# Side-chain swaps in a minibinder for a PepSY domain-containing protein

The target is a PepSY domain-containing protein from Actinomycetes, or possibly one domain of it.

Target sequence: MSAAIKTVALACATIAWLTGCGADSGDSTATSSSATTSKPHSNWTRPAAPPDPQTLLHAGSVAVAAVPNGTLTLIRSQETGSWRVLVATNDGTNQSMDVSDDGVTLMVGPTPANQSDSDKAQTRARVQAAKVDYRAAAEKILATIAGASISELSLGDSNGTTAWQAVAWDSYIVEHRVTIDAVSGVVIANKQV

The binder is a helical minibinder of 91 residues, starting as: SEELEEMFSVMEEMTEYLLWRLDKLYKAAVKDGDAERFKKRAKQIIDQYEAFLRKEFGDVEGAEEYIEEFREYLEELAQEYLEMVIEELNQ

The two are predicted to dock like this:
Amino acid sequence: MSAAIKTVALACATIAWLTGCGADSGDSTATSSSATTSKPHSNWTRPAAPPDPQTLLHAGSVAVAAVPNGTLTLIRSQETGSWRVLVATNDGTNQSMDVSDDGVTLMVGPTPANQSDSDKAQTRARVQAAKVDYRAAAEKILATIAGASISELSLGDSNGTTAWQAVAWDSYIVEHRVTIDAVSGVVIANKQV
Amino acid sequence: SEELEEMFSVMEEMTEYLLWRLDKLYKAAVKDGDAERFKKRAKQIIDQYEAFLRKEFGDVEGAEEYIEEFREYLEELAQEYLEMVIEELNQ
Repeated sequence: MSAAIKTVALACATIAWLTGCGADSGDSTATSSSATTSKPHSNWTRPAAPPDPQTLLHAGSVAVAAVPNGTLTLIRSQETGSWRVLVATNDGTNQSMDVSDDGVTLMVGPTPANQSDSDKAQTRARVQAAKVDYRAAAEKILATIAGASISELSLGDSNGTTAWQAVAWDSYIVEHRVTIDAVSGVVIANKQV
Repeated sequence: SEELEEMFSVMEEMTEYLLWRLDKLYKAAVKDGDAERFKKRAKQIIDQYEAFLRKEFGDVEGAEEYIEEFREYLEELAQEYLEMVIEELNQ
């Protein structure tokens, strides 16, 4: 395998575009600083690298342990590599936490989310209906999609049933939106994006 | 222009991320013995980048030519990786 070829291709390509010899236009206007507000700025952001699925399971365990009698309702990889985790208490209050990228250290929280009474009731209903916890949902995704990693997993509703909804990535970095029935554990949707 | 400078900054980030993705696709395609799947997936990614650039910068004066040149550059990167896939599969 030619690691040296990859390095050369990167250097050559970067120089060709970044030098802007044919572009010149990148440097063409002294007035650009004065008329900067009329055009929307780009909102493209690099997607986070797909995380190791085992660190998701570890981060979930750390977060759940921090909330007595808590039920995980959301885990999401952040751009920093850390994990945002929501763990619901018995009254339906989501406790928000950040866990380190390796899934072992509670960095932030638990901090109660700002929820209406209606939001808390909905959370309680979802937690009470679910027979499949986040770990079982994650393991089902990993069994369904070869080489998968999971960047988001949350407990919600799909067509009137309580369901886990996930963003997963296969070995060709194809995004999958996966829905798992939280009562039966059956994959009810696996859509490629 | 400031808009063109922003576009070039986005292209630089897209290039860095594409190289990371091509390395992942290379490994998957070699493992599966499937150069065609590499080719298809790489094209899909490049199509997505071009579509984003045209949506965000398509009305900026001078941008169209740069977007076309950038697409050609990305295709060359993907072609080099495809050739590496094919070479590995022939061993």

The site includes a target loop around Trp44, a loop and strand patch around Tyr172, and a helical region near the N terminus. All structures and binding effects here come from computation, not measurement. Each step is compared with the reference, the best design so far, and its swaps carry forward only if they improve on it.

## Step 1: R21A

What happens when the binder's Arg21, in helix 1, shrinks to alanine?

Result: Predicted binding improves greatly, and R21A is kept. Arginine lies against target Ile173, which alanine only grazes. The binder resettles, bringing its Leu25 to target Ile173 and its Arg41 against target Tyr172. Removing a long, charged side chain may let this largely nonpolar patch fit more closely.

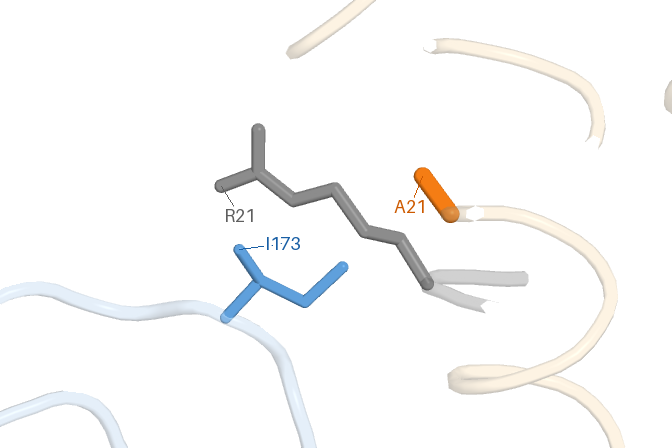
R21A beside target Ile173, with the old side chain gray, the new one orange and target residues blue. Dashes in these pictures mark polar contacts in a single prediction; some don't hold up in repeat predictions, and the text doesn't count them.

## Step 2: E69T

How does threonine fare in place of binder Glu69, in helix 3?

Result: No real change is predicted. Glutamate touches target Met1 and hydrogen-bonds to Ser2, while threonine has no consistent partner, so those contacts seem dispensable.

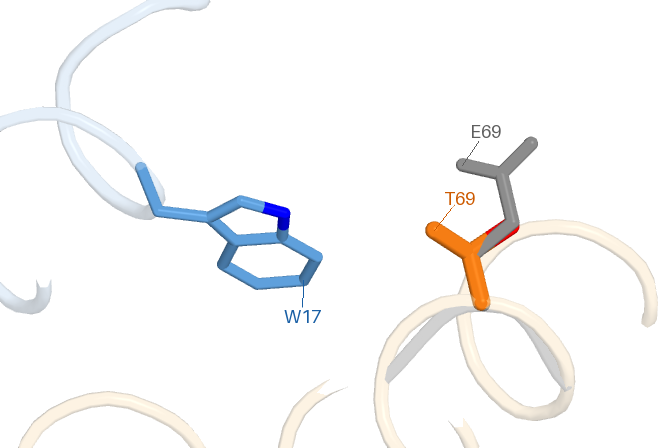
E69T near target Trp17, with the old binder overlaid on the new pose.

## Step 3: Y17D, R37G, M84K

What comes of one swap in each binder helix?

Result: The trio is expected to hurt badly. Binder position 17 trades ring contact with target Pro47 for a salt bridge to Lys39, and position 37 nearly loses target Tyr172. Position 84 has no stable contact either way. The lost packing may explain the drop, but no swap is isolated.

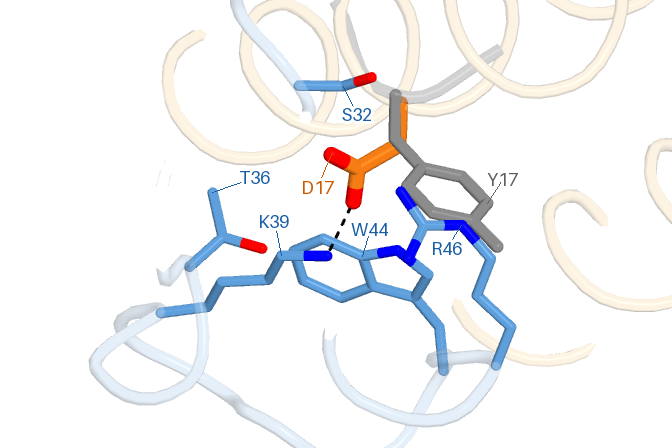
Y17D near target Lys39, Trp44 and Arg46, with the old binder overlaid on the new pose.

## Step 4: L25D

What if binder Leu25, in helix 1, becomes aspartate?

Result: This is predicted to impair binding severely. Leucine rests against target Tyr172 and Ile173, whereas the variant cannot be placed reliably. Burying a charge against those side chains is probably costly.

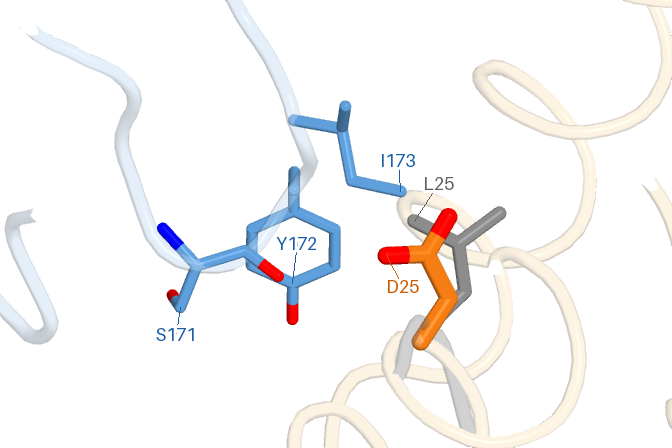
L25D overlaid on the earlier pose, beside target Ser171, Tyr172 and Ile173.

## Step 5: W20Y, L25V, R41I

How do three smaller side chains in binder helices 1 and 2 fare?

Result: Together they are expected to hurt. Binder Tyr20 keeps target Ala49 and Pro50, adding a hydrogen bond to the latter's backbone, but loses Ile173. Binder Val25 retains leucine's partners. Binder Ile41 loses target Val174 and arginine's hydrogen bonds to the Tyr172 and Ile173 backbone, one possible cause.

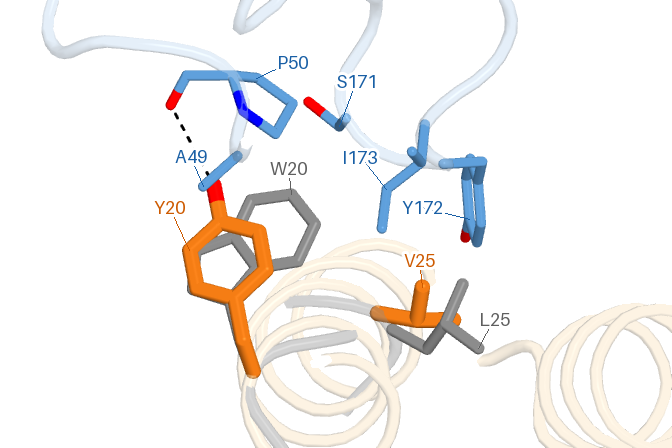
W20Y and L25V near target Pro50, Tyr172 and Ile173, with the old binder overlaid on the new pose.

## Step 6: R41E

What does reversing the charge of binder Arg41 do?

Result: The swap is predicted to impair binding. Glutamate still meets target Tyr172 but loses Val174. Its carboxylate cannot donate hydrogen bonds to the Tyr172 and Ile173 backbone, which likely accounts for the decline.

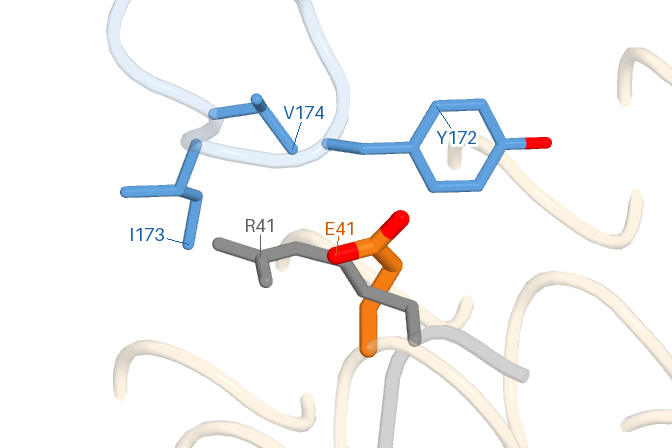
R41E beside target Tyr172, Ile173 and Val174.

## Step 7: E13P

What happens with proline in place of binder Glu13, in helix 1?

Result: Predicted binding holds steady, although proline often strains helices. Both residues touch target Trp44, and binder Glu6 loses its hydrogen bond to the target's Ser42 backbone at no evident cost.

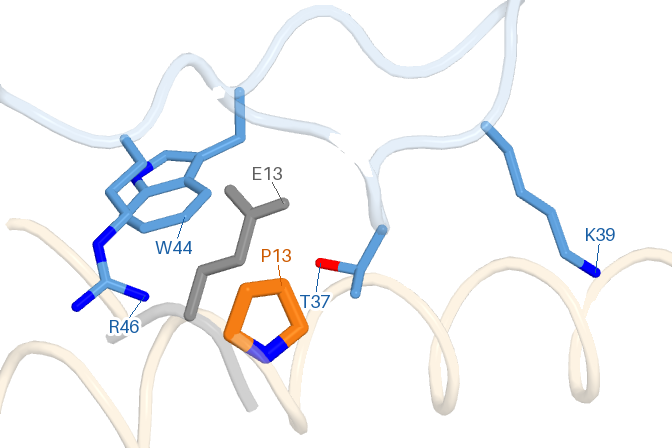
E13P near target Lys39, Trp44 and Arg46.

## Step 8: F52T

How does threonine compare with binder Phe52, in helix 2?

Result: It is expected to help, and joins the reference. Threonine keeps target Trp44 and releases Asn43. In the adjusted pose, binder Glu6 hydrogen-bonds to the target's His41 backbone, and binder Glu56 moves a hydrogen bond from target Asn43 to Ser42. The smaller side chain may let the loop settle better.

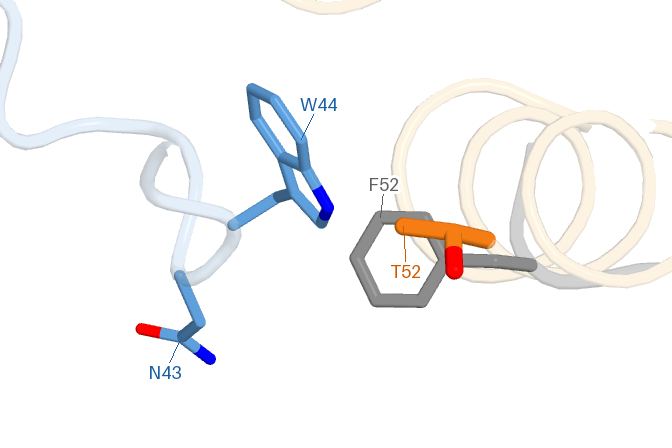
F52T beside target Asn43 and Trp44.

## Step 9: K24V

What if binder Lys24, in helix 1, becomes valine?

Result: The predicted effect is neutral. Either side chain meets target Ile173, suggesting that this contact needs no charge.

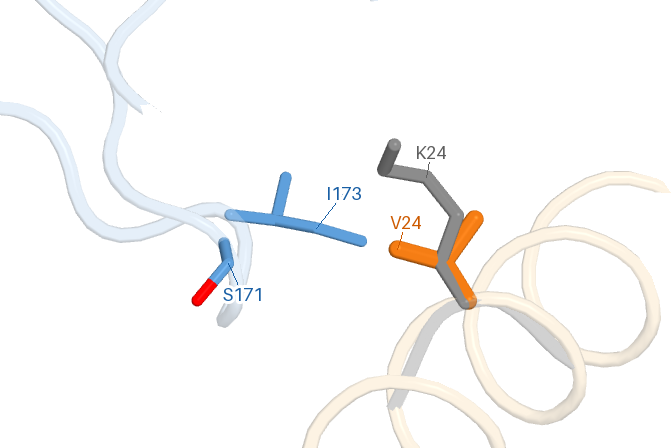
K24V near target Ser171 and Ile173, with the old binder overlaid on the new pose.

## Step 10: R37G

What does glycine at binder position 37, in helix 2, do alone?

Result: A large loss of binding is predicted. Contact with target Tyr172 almost vanishes, and binder Asp32 loses both its packing and its hydrogen bond with that tyrosine. Arginine probably helps hold the ring in place, and glycine may also loosen the helix.

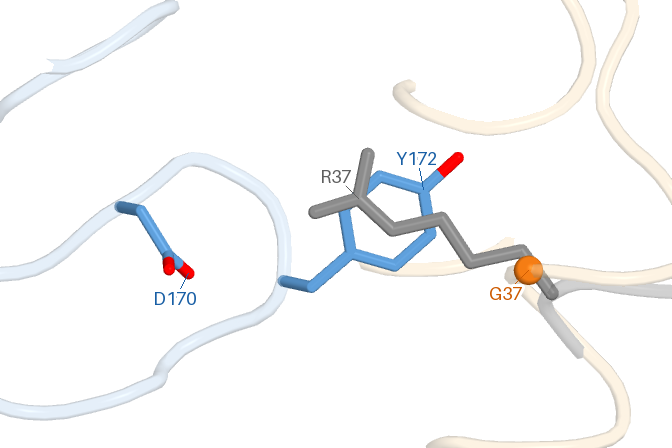
R37G beside target Asp170 and Tyr172.

## Step 11: E56K

What follows a charge reversal at binder Glu56, in helix 2?

Result: Lysine is expected to hurt. Glutamate hydrogen-bonds to target Ser42 and the Asn43 backbone, while lysine merely leans on Asn43. The loop seems to prefer a hydrogen-bond acceptor here.

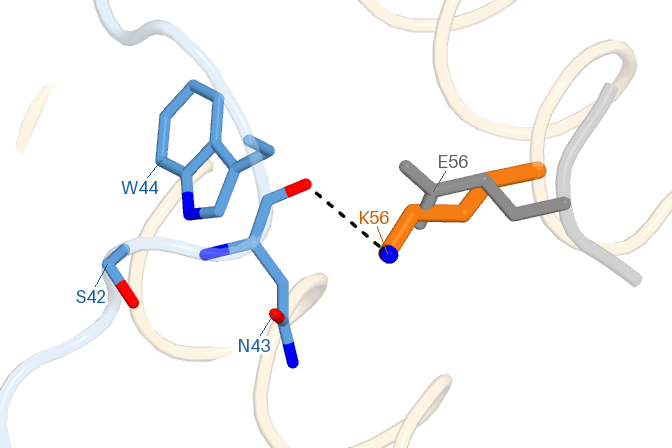
E56K beside target Ser42, Asn43 and Trp44.

## Step 12: K24V, L25I, Y49L

How do three branched, nonpolar replacements in binder helices 1 and 2 fare?

Result: They are predicted to improve binding, and all carry forward. Binder Val24 keeps target Ile173, and binder Leu49 keeps target Trp44. Binder Ile25 reaches target Ile173 as well as Tyr172, while the binder's Tyr73 and Leu77 gain target Val8. K24V alone is neutral, so the benefit presumably involves the other swaps or the combination.

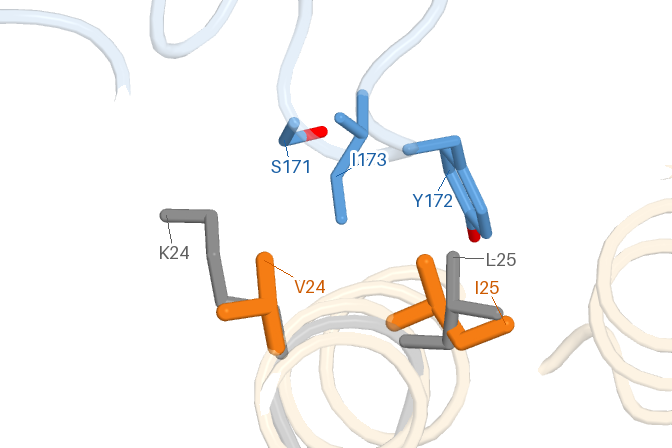
L25I and K24V near target Tyr172 and Ile173, with the old binder overlaid on the new pose.

## Step 13: R41H

How does histidine compare with binder Arg41?

Result: Weaker binding is predicted. Histidine touches target Tyr172 and Val174 but makes neither of arginine's backbone hydrogen bonds, probably for lack of reach. Glutamate and isoleucine miss the same bonds.

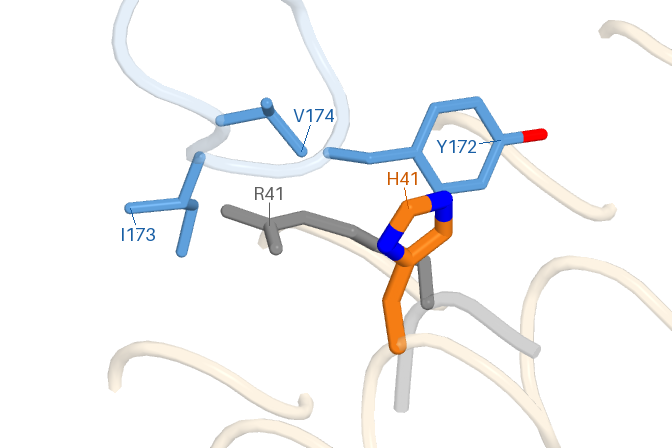
R41H beside target Tyr172, Ile173 and Val174.

## Step 14: F8M, E16W, Y66F

What do these hydrophobic replacements in binder helices 1 and 3 do?

Result: Expected binding stays about level. Binder Met8 keeps target Cys21, binder Phe66 joins it there, and binder Trp16 lies against target Arg46. Contacts lost at target Val8 and Cys12 may offset the gains.

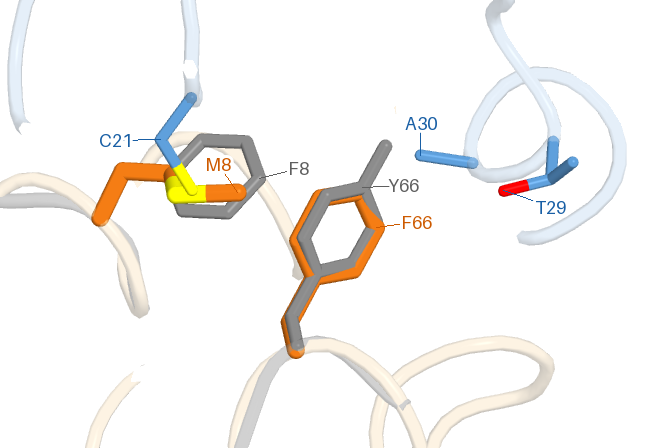
F8M and Y66F near target Cys21, Thr29 and Ala30, with the old binder overlaid on the new pose.

## Step 15: F8Y

What if binder Phe8, in helix 1, gains a hydroxyl?

Result: This is expected neither to help nor to hurt. The ring leaves target Cys21 and just brushes Gly20, so its original contact appears to matter little.

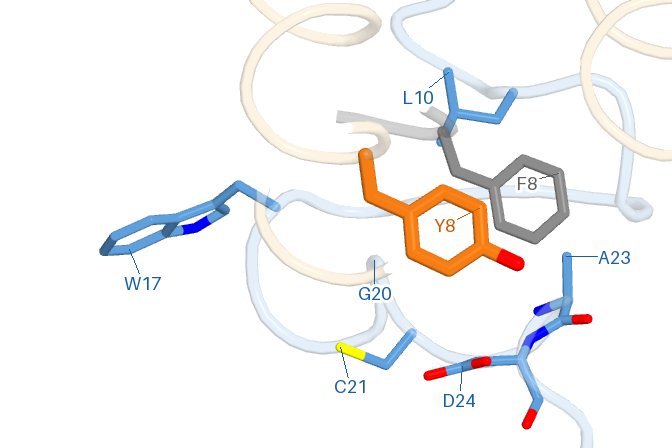
F8Y near target Trp17, Gly20 and Cys21.

## Step 16: D23G

What happens when binder Asp23, in helix 1, becomes glycine?

Result: The prediction hardly moves. Aspartate only skims target Met1 and glycine has no lasting partner, consistent with a peripheral position.

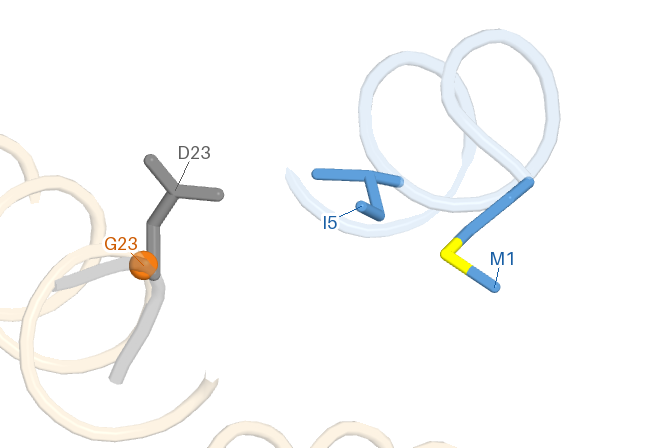
D23G near target Met1 and Ile5.

## Step 17: Y73R

How does arginine fare in place of binder Tyr73, in helix 3?

Result: Binding is predicted to be much the same. Packing with target Cys12 and Ile15 disappears, as do hydrogen bonds to the Val8 and Cys12 backbone. Other binder residues pick up target Ala3, Thr7 and Ala11, perhaps compensating.

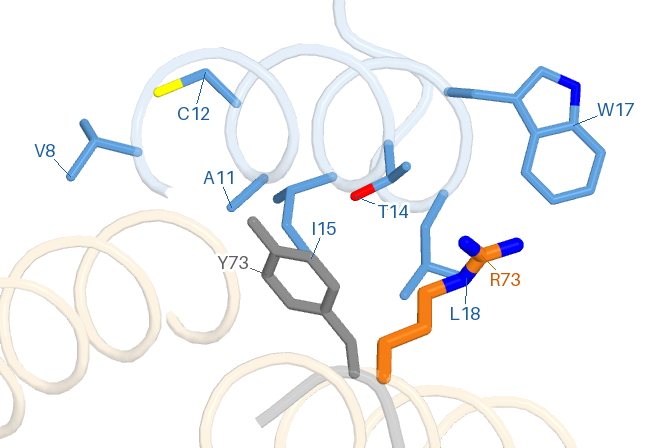
Y73R near target Val8, Cys12, Ile15, Trp17 and Leu18.

## Step 18: Y17D, A28Y, R37I

What comes of combining these swaps in binder helices 1 and 2?

Result: They are predicted to impair binding greatly. In the reference, binder Tyr17 meets target Arg46 and Pro47, while binder Ala28 and Arg37 both touch target Tyr172. The variant has no dependable placement, so its contacts cannot explain the loss. Crowding around Tyr172 is one possibility.

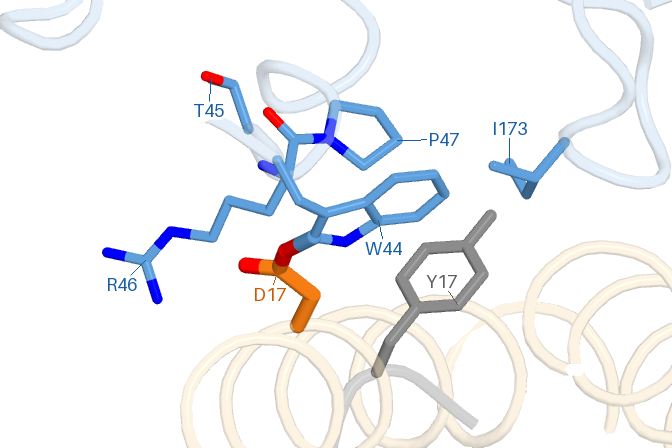
Y17D near target Trp44, Arg46 and Pro47.

## The overall best: R21A, K24V, L25I, Y49L, F52T

The design from step 12 ranks highest, with a confidently modelled interface and far better predicted binding than the start.

Final sequence: SEELEEMFSVMEEMTEYLLWALDVIYKAAVKDGDAERFKKRAKQIIDQLEATLRKEFGDVEGAEEYIEEFREYLEELAQEYLEMVIEELNQ

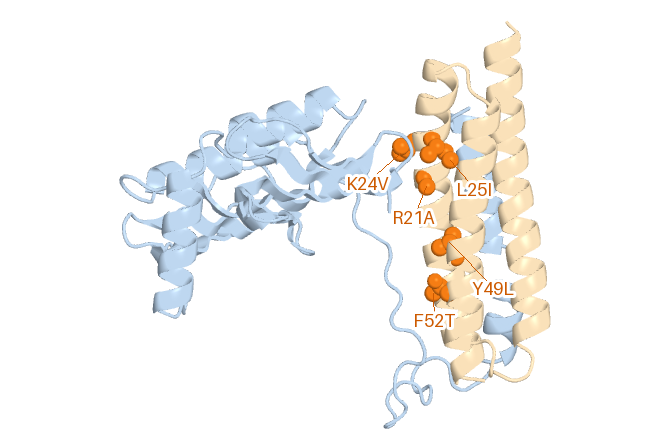
The final complex, with the target pale blue, the binder pale orange and side chains that differ from the start as orange spheres.

## What does this target want from a binder?

Around target Tyr172 and Ile173, the predictions favor compact nonpolar side chains: binder Ala21, and Ile25 as tested alongside Val24 and Leu49. They also favor two binder arginines, Arg37 to lie against Tyr172 and Arg41 to hydrogen-bond to the target backbone.

Along the target's Trp44 loop, they prefer threonine to phenylalanine at binder position 52, and the acceptor glutamate to lysine at 56. Binder Tyr17 and Ala28 are sensible to retain, though they change only in combinations. Binder positions 8, 13, 23, 69 and 73 tolerate the swaps tried.

In the binder, the predictions argue against arginine at 21, aspartate at 25, glycine at 37, and replacements that give up the hydrogen bonds at 41 or 56.